The starting design was a 68-residue minibinder, two helices joined by an acidic loop, modelled against a MerR family transcriptional regulator from a Bacteroidales bacterium. Every structure and binding outcome described here came from prediction, and none from experiment.

Target sequence: MGKRKRNLKLFYSIKEVSRLFDVKESTLRYWEEEFKELNPRKTKGGVRQYRQEDIQVVELIHFLLRKKKLTIAGARKQMENKKEPTMRRVETIERLTSVRDELKGILDAMSQAENELNQ

Starting binder sequence: SSIMKKIKIIKRIPIDILNNLEEILLNQEGEDDESEDSDDEVEAVEEIIDAIQDFISKAKEFIAYILS

Predicted complex (target, then binder):
């Protein structure tokens, strides 16, 4: 979450996705096998090309398995039945994290201003 | 002074509320995970986030005023 960046790239390598979510490449390959919604395009040489929609699916899987700590079976069921509400919940948590970080910055700036006024 | 009073009010905003909201959104490992009530929780949290963003905008204006 804190390392996630909005990005304009058309395609991401599996290595780049691995770094974005702090998961092993082998984990991403396993998720491709277990979740039908994760189906990134491959070149003729078998090199994976993750698009933005693939990144969103990885984000949902990551949230369900690592944040909500569901089993693979539970996560698969939720992806099939509750994908849109899950996406909204993830997006709201991202907004909350961004607001929390910004608020911390404001409070730090106000503390510095208070200190300067008291000198 | 009025400026110092405003600084103290702003500094008392508890970041812990944001942690509690995150916990609410992460909660429910299958219990009471009904889709209808789930949308209400997210909507309520979004309204609180909107209010905090408005506060942040005003705090930024206040800080710029102090430093000008």
């Amino acid at each position: 979450m804190g390392k996630r960046k909005r990005n304009l790239k058309l395609f991401y390598s599996i290595k780049e996705v691995s770094r974005l979510f702090d998961v092993k490449e082998s984990t991403l390959r396993y998720w491709e096998e277990e979740f039908k919604e994760l189906n990134p395009r491959k070149t003729k040489g078998g090199v994976r090309q993750y698009r933005q929609e693939d990144i969103q699916v990885v984000e949902l899987i990551h949230f369900l398995l690592r944040k909500k700590k569901l089993t693979i079976a539970g996560a698969r069921k939720q992806m099939e039945n509750k994908k849109e509400p899950t996406m909204r919940r993830v997006e709201t948590i991202e907004r909350l994290t961004s607001v929390r970080d910004e608020l911390k910055g404001i409070l730090d700036a106000m503390s510095q201003a208070e200190n300067e006024l008291n000198q | 002074s009025s400026i110092m009073k405003k600084i103290k009010i702003i500094k008392r905003i508890p970041i812990d509320i944001l942690n509690n909201l995150e916990e609410i959104l992460l909660n429910q490992e299958g219990e009471d995970d009904e889709s209808e009530d789930s949308d209400d929780e997210v909507e309520a949290v979004e309204e609180i986030i909107d209010a905090i963003q408005d506060f942040i905008s005003k705090a930024k204006e206040f800080i710029a005023y102090i430093l000008s």

Both binder helices lay along a long target helix, covering a hydrophobic stripe formed by the target's I93, L96, V99, L103, I106, L107 and M110. Salt bridges lined the edges, among them binder K11 to target E114, E22 to R100, D50 to R95 and K60 to E102. Near the loop, binder L26 reached the target's F63. Each variant was compared with the parent sequence, the best design up to that point.

The replacement E29D left predicted binding essentially unchanged. Neither glutamate nor the shorter aspartate made a steady contact with the target from this loop position, and the negative charge was the same in both.

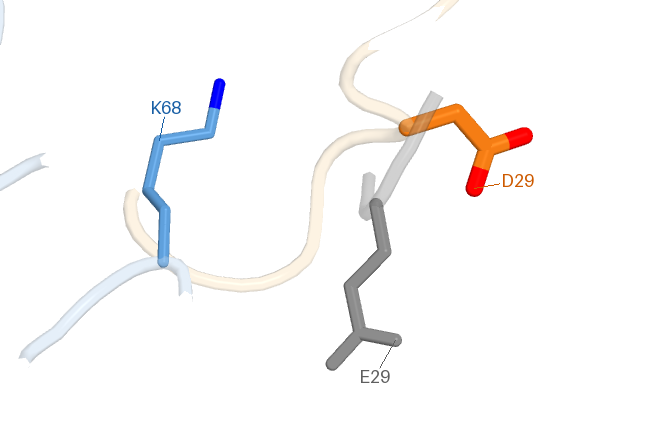
E29D near target K68, with the old side chain in gray, the new one in orange and the target in blue. In every panel, a dashed line is a polar contact in that particular model; the discussion ignores those that don't recur across predictions.

A variant combining K8Y and L25V ranked about level with the parent sequence. Position 8, in the first helix, had no steady partner as lysine or tyrosine. Farther along, V25 kept the leucine's backbone hydrogen bond to target R89 and its packing against T92 and I93, and also leaned on R89. The smaller side chain appeared sufficient there.

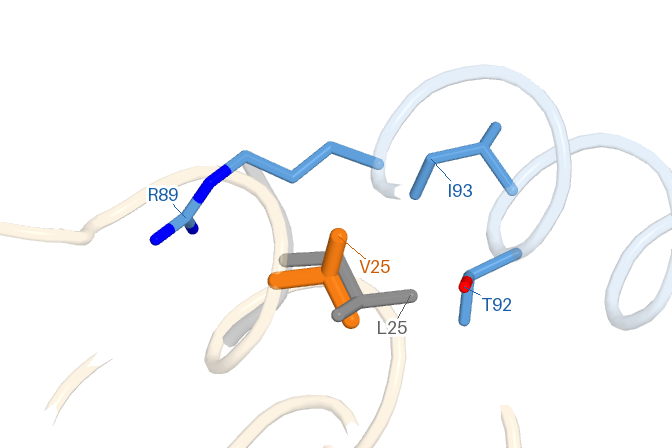
L25V with target R89, T92 and I93.

With K11R and E22P, computed binding went down sharply. R11 preserved the salt bridge to target E114, but P22 gave up the one to R100 and rested on L96 instead. Binder I15 and N19 also lost their contacts with R100. Proline lacks both the charge and a backbone hydrogen-bond donor, making it the likelier cause within this helix, although it was not tested alone.

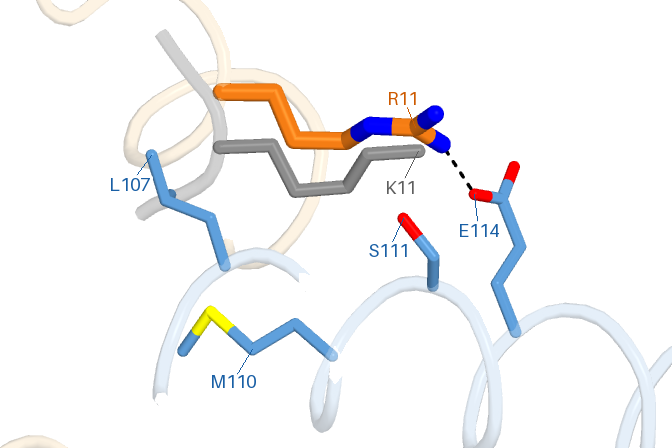
K11R with target L107, M110, S111 and E114.

The pair I15G and L26K was predicted to impair binding. In the first helix, I15 had fitted against target R100, L103, K104 and L107, whereas glycine only grazed L107. L26 had lain against target F63, K67 and I93, and lysine found no steady partner in that partly basic patch. The binder shifted on the target, plausibly because two hydrophobic anchors had gone at once.

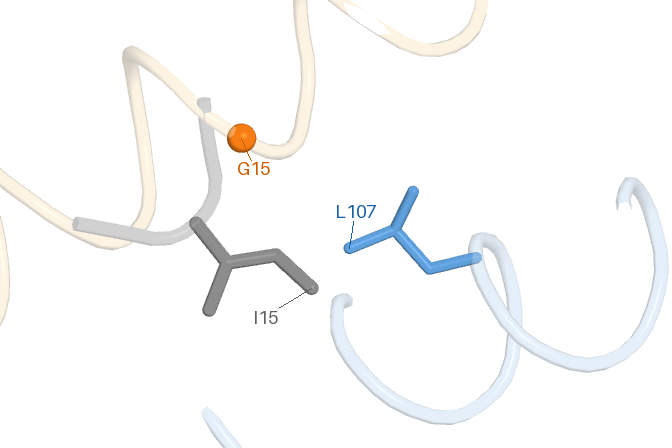
I15G near target L107, with the earlier binder laid onto the new pose.

E29I was predicted to bind better. Where the loop's glutamate had made no lasting contact, isoleucine packed against target F63, K68 and R89. Binder L26 also gained a backbone hydrogen bond to K68, and E22 a salt bridge to K67. Lysine and arginine have long aliphatic stems, and together with the phenylalanine ring these apparently suited a branched hydrocarbon better than either acid. The variant became the parent sequence.

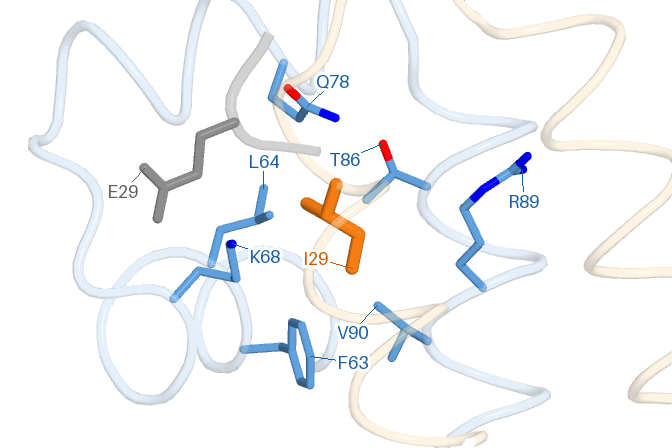
E29I among target F63, K68, R89 and their neighbours, with the earlier binder laid onto the new pose.

L18Q together with E22D ranked far lower. Binder L18 had packed on target V99 and R100, while the polar glutamine made only glancing contacts. D22 kept the salt bridge to R100 but, one carbon shorter, no longer reached K67 or I93. Binder I15 and N19 again lost hold of R100. Either replacement could have unsettled this stretch of the first helix.

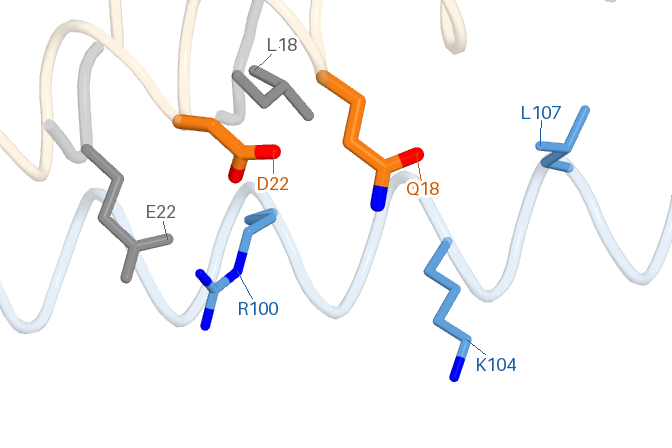
L18Q and E22D with target R100, K104 and L107, the earlier binder laid onto the new pose.

Computed binding went down with Q28E and F62V. At the end of the first helix, Q28 had hydrogen-bonded to target R89, and glutamate merely rested against it. In the second helix, F62 had packed on target M110, which the smaller valine scarcely reached, and binder A59 lost contact with I106. Thinner cover over the hydrophobic stripe was a possible cause, though the two effects were not separated.

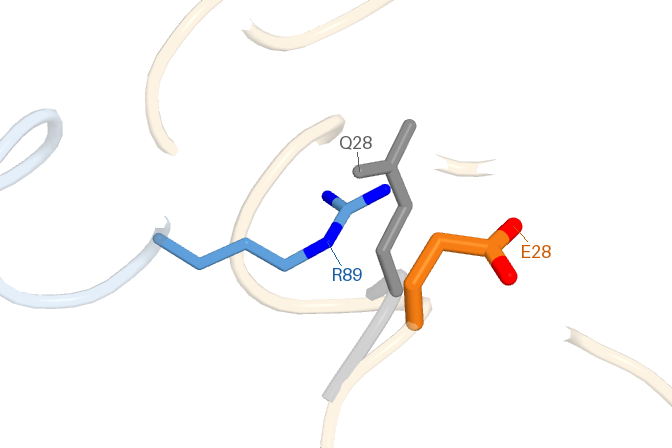
Q28E beside target R89.

I52V and L67R made no appreciable difference to predicted binding. Both lay in the second helix, where V52 met target V99 just as isoleucine had. R67 added a hydrogen bond to target Q112 from a position that had lacked a steady partner, but this peripheral contact brought no evident net gain.

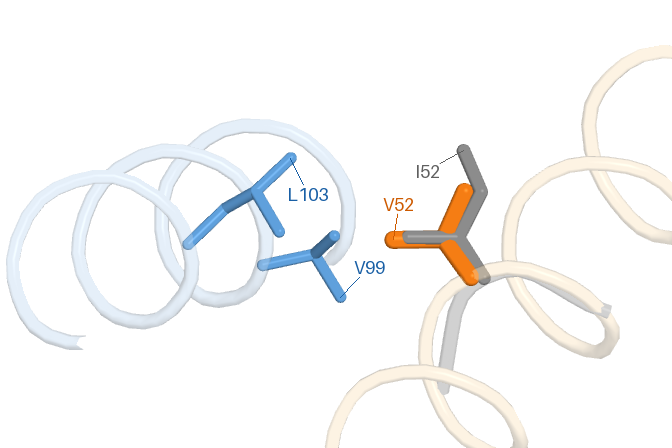
I52V with target V99 and L103.

The variant carrying K11M and I56M ranked higher. Position 11 traded its salt bridge to target E114 for packing on I106 and L107. In the second helix, M56 retained the contacts with E102, L103 and I106 but not V99. The start of the binder also resettled, with M4 on target M110, K8 on L107 and the S1 backbone bonded to E114, while I10 left M110. Flexible, nonpolar methionine may have fitted the stripe more closely, though neither replacement could be credited alone. Both were carried forward.

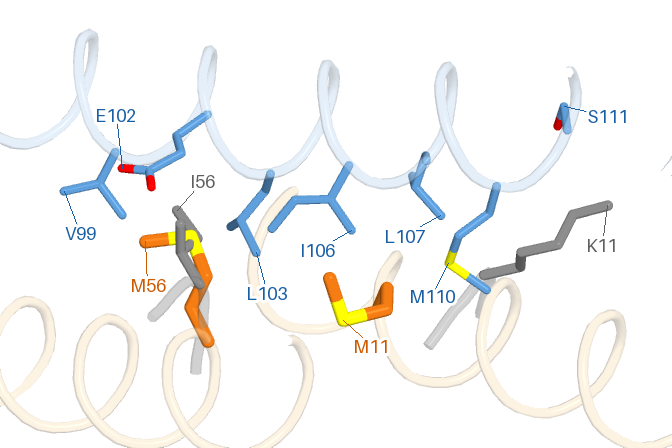
I56M and K11M with target residues including E102, L103, I106 and L107.

L25I with I49T was predicted to improve binding. I25 stayed on target I93 and exchanged T92 for R89, while T49, in the second helix, kept the isoleucine's contacts with R95 and L96. Binder L21 gained packing on L96, and E22 moved from L96 to I93. The two replacements may have let the helices settle more snugly, but such modest shifts did not clearly explain the gain. Both entered the parent sequence.

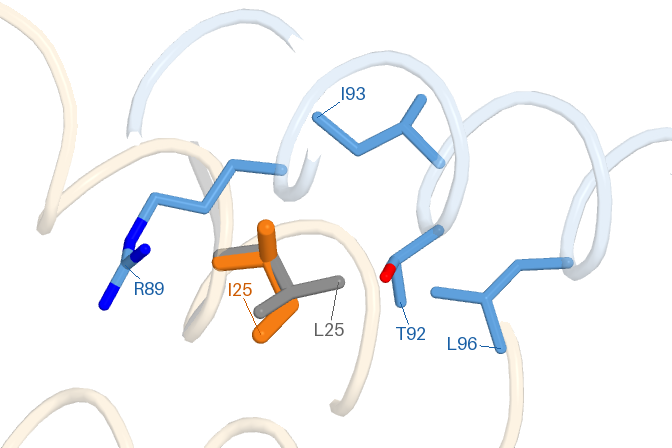
L25I with target R89, T92, I93 and L96.

After K5F, computed binding stayed about where it was. Lysine and phenylalanine alike only brushed target E114 from the start of the first helix, so the ring had little surface to bury.

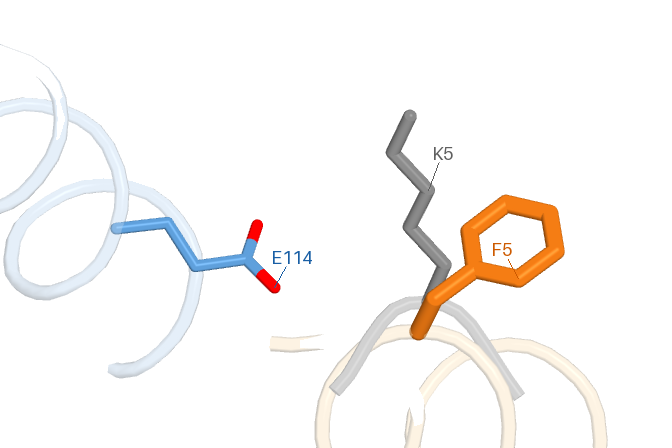
K5F near target E114.

G30L combined with Q53M was predicted to bind much worse. In the loop, G30 had only skimmed target Q78. Leucine instead packed on K68, while binder I29 lost its packing there and L26 its backbone hydrogen bond. In the second helix, M53 stayed on target V99 but could not reproduce the glutamine's hydrogen bond to R95. Disturbance of the loop, loss of that polar link, or both could have been responsible.

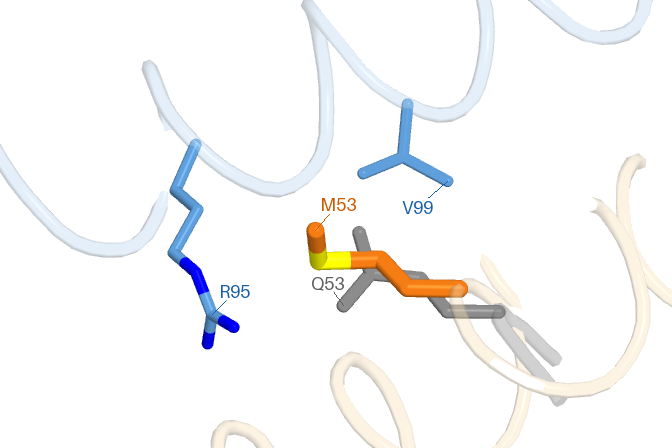
Q53M with target R95 and V99.

D39E ranked about the same as the parent sequence. Near the start of the second helix, aspartate had paired with target R89, and the longer glutamate reached R88 as well. The extra salt bridge may have counted for little because exposed charges are already well solvated by water.

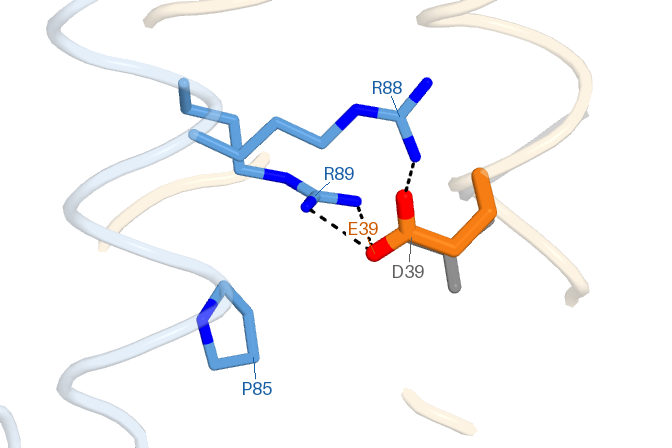
D39E with target P85, R88 and R89.

L18W and I29W together were predicted to impair binding severely. Binder L18 had sat against target V99 and R100, and I29 against F63, K68 and R89. With the tryptophans, no reliable placement of the binder emerged, so their contacts could not be read. One or both sites may have lacked room for so large a ring.

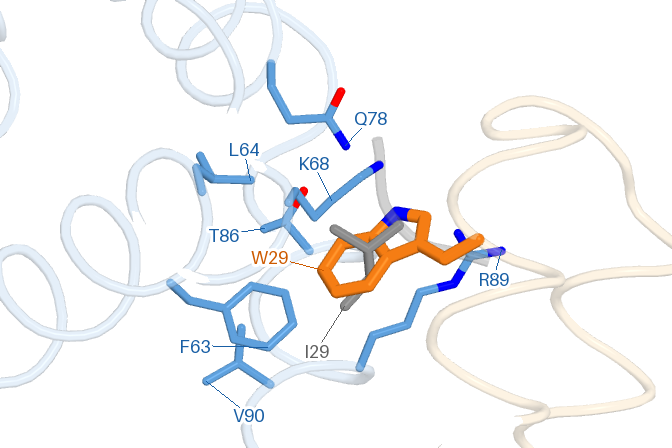
I29W with target residues including F63, K68 and R89, in a model of uncertain pose.

Predicted binding held steady with N27D and E34Q. N27, late in the first helix, had been in only marginal contact with target K68, as had the loop's E34 with K82. Neither new residue found a steady partner, so little was lost or gained.

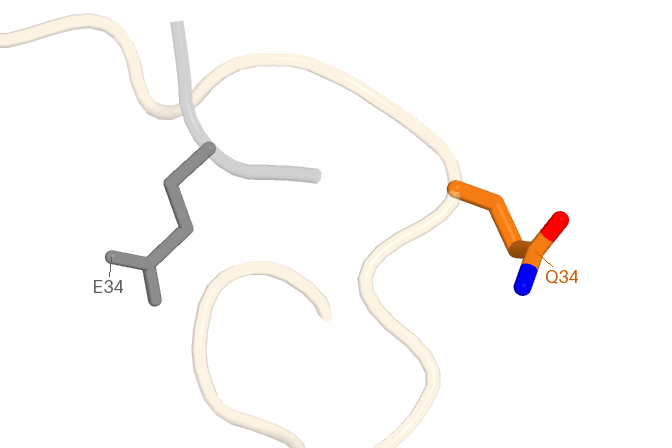
E34Q with the earlier binder laid onto the new pose and no target residue near enough to be drawn.

Q28E, this time paired with E46Y, left the ranking essentially unchanged. E28 replaced the glutamine's hydrogen bond to target R89 with a salt bridge. In the second helix, E46 had made hydrogen bonds to target T92 and, through the backbone, to R95, whereas tyrosine packed against both. These exchanges may have been roughly even. The result also hinted that F62V had been the costlier partner earlier, although the parent sequence had since changed.

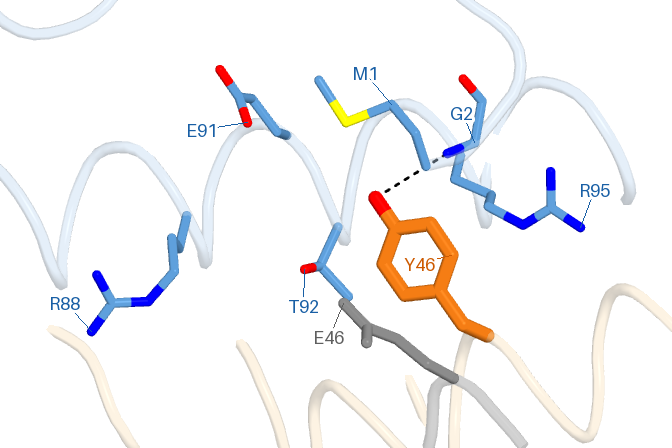
E46Y with target residues including R88, E91, T92 and R95.

E43Q had no notable effect on computed binding. This second-helix position lay at the fringe of target R88 as either acid or amide, so removing the charge broke no steady interaction.

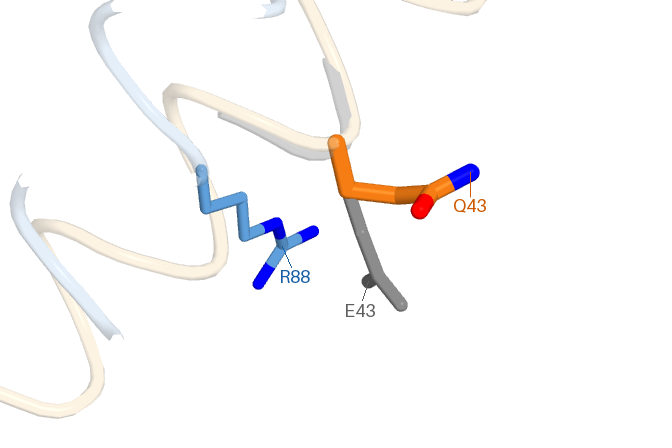
E43Q near target R88.

V42Y was predicted to bind worse. Valine, in the second helix, had packed against target R88 and R89. Tyrosine kept both contacts, added T92 and hydrogen-bonded to R89, but its neighbours lost ground: binder D39 switched from R89 to R88, V45 left L96, and E46 lost its hydrogen bond to T92. The bulky ring probably made its own contacts at the expense of the surrounding fit.

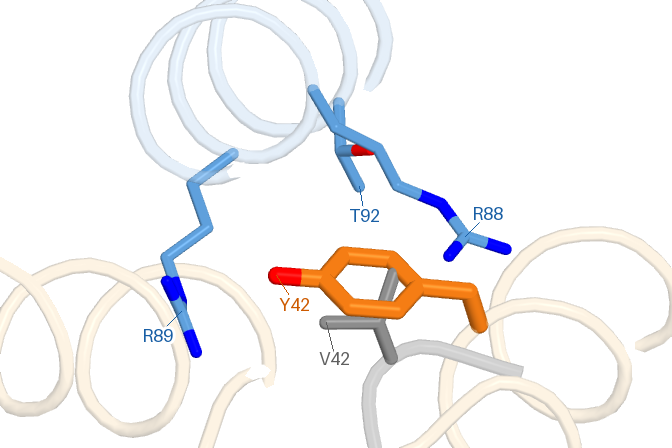
V42Y with target R88, R89 and T92.

The best design overall carried K11M, L25I, E29I, I49T and I56M. It ranked far higher than the starting design, and its interface was predicted with confidence.

Final binder sequence: SSIMKKIKIIMRIPIDILNNLEEIILNQIGEDDESEDSDDEVEAVEEITDAIQDFMSKAKEFIAYILS

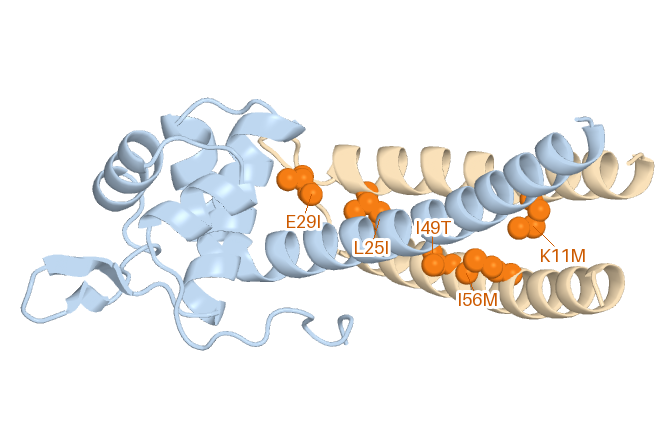
The final complex, with the target in pale blue, the binder in pale orange and the side chains that differ from the start as orange spheres.

The predictions favored medium-sized nonpolar side chains along the target's hydrophobic stripe: binder M11 and M56 around I106, I15 on L103, L18 on V99, and I25 on I93. Threonine at binder position 49 was compatible with packing on target L96. Near the loop, binder L26 and I29 covered the patch formed by target F63 and K68, and isoleucine in place of glutamate at 29 was the only gain traced to a single replacement. The favored design also kept polar partners along the edges: binder N19 and E22 for target R100, D50 and Q53 for R95, D39 for R89, and K60 for E102.

The predictions disfavored tyrosine in place of the compact valine at binder position 42. On the weaker evidence of paired replacements, they also argued against polar or very bulky residues at 18, tryptophan at 29, proline or a shorter acid at 22, and stripping the hydrophobic side chains from 15, 26 or 62. The same caution applied to filling in G30 or removing the amide of Q53. Changes at fringe positions, and extra polar contacts at the rim, offered little predicted benefit against this target.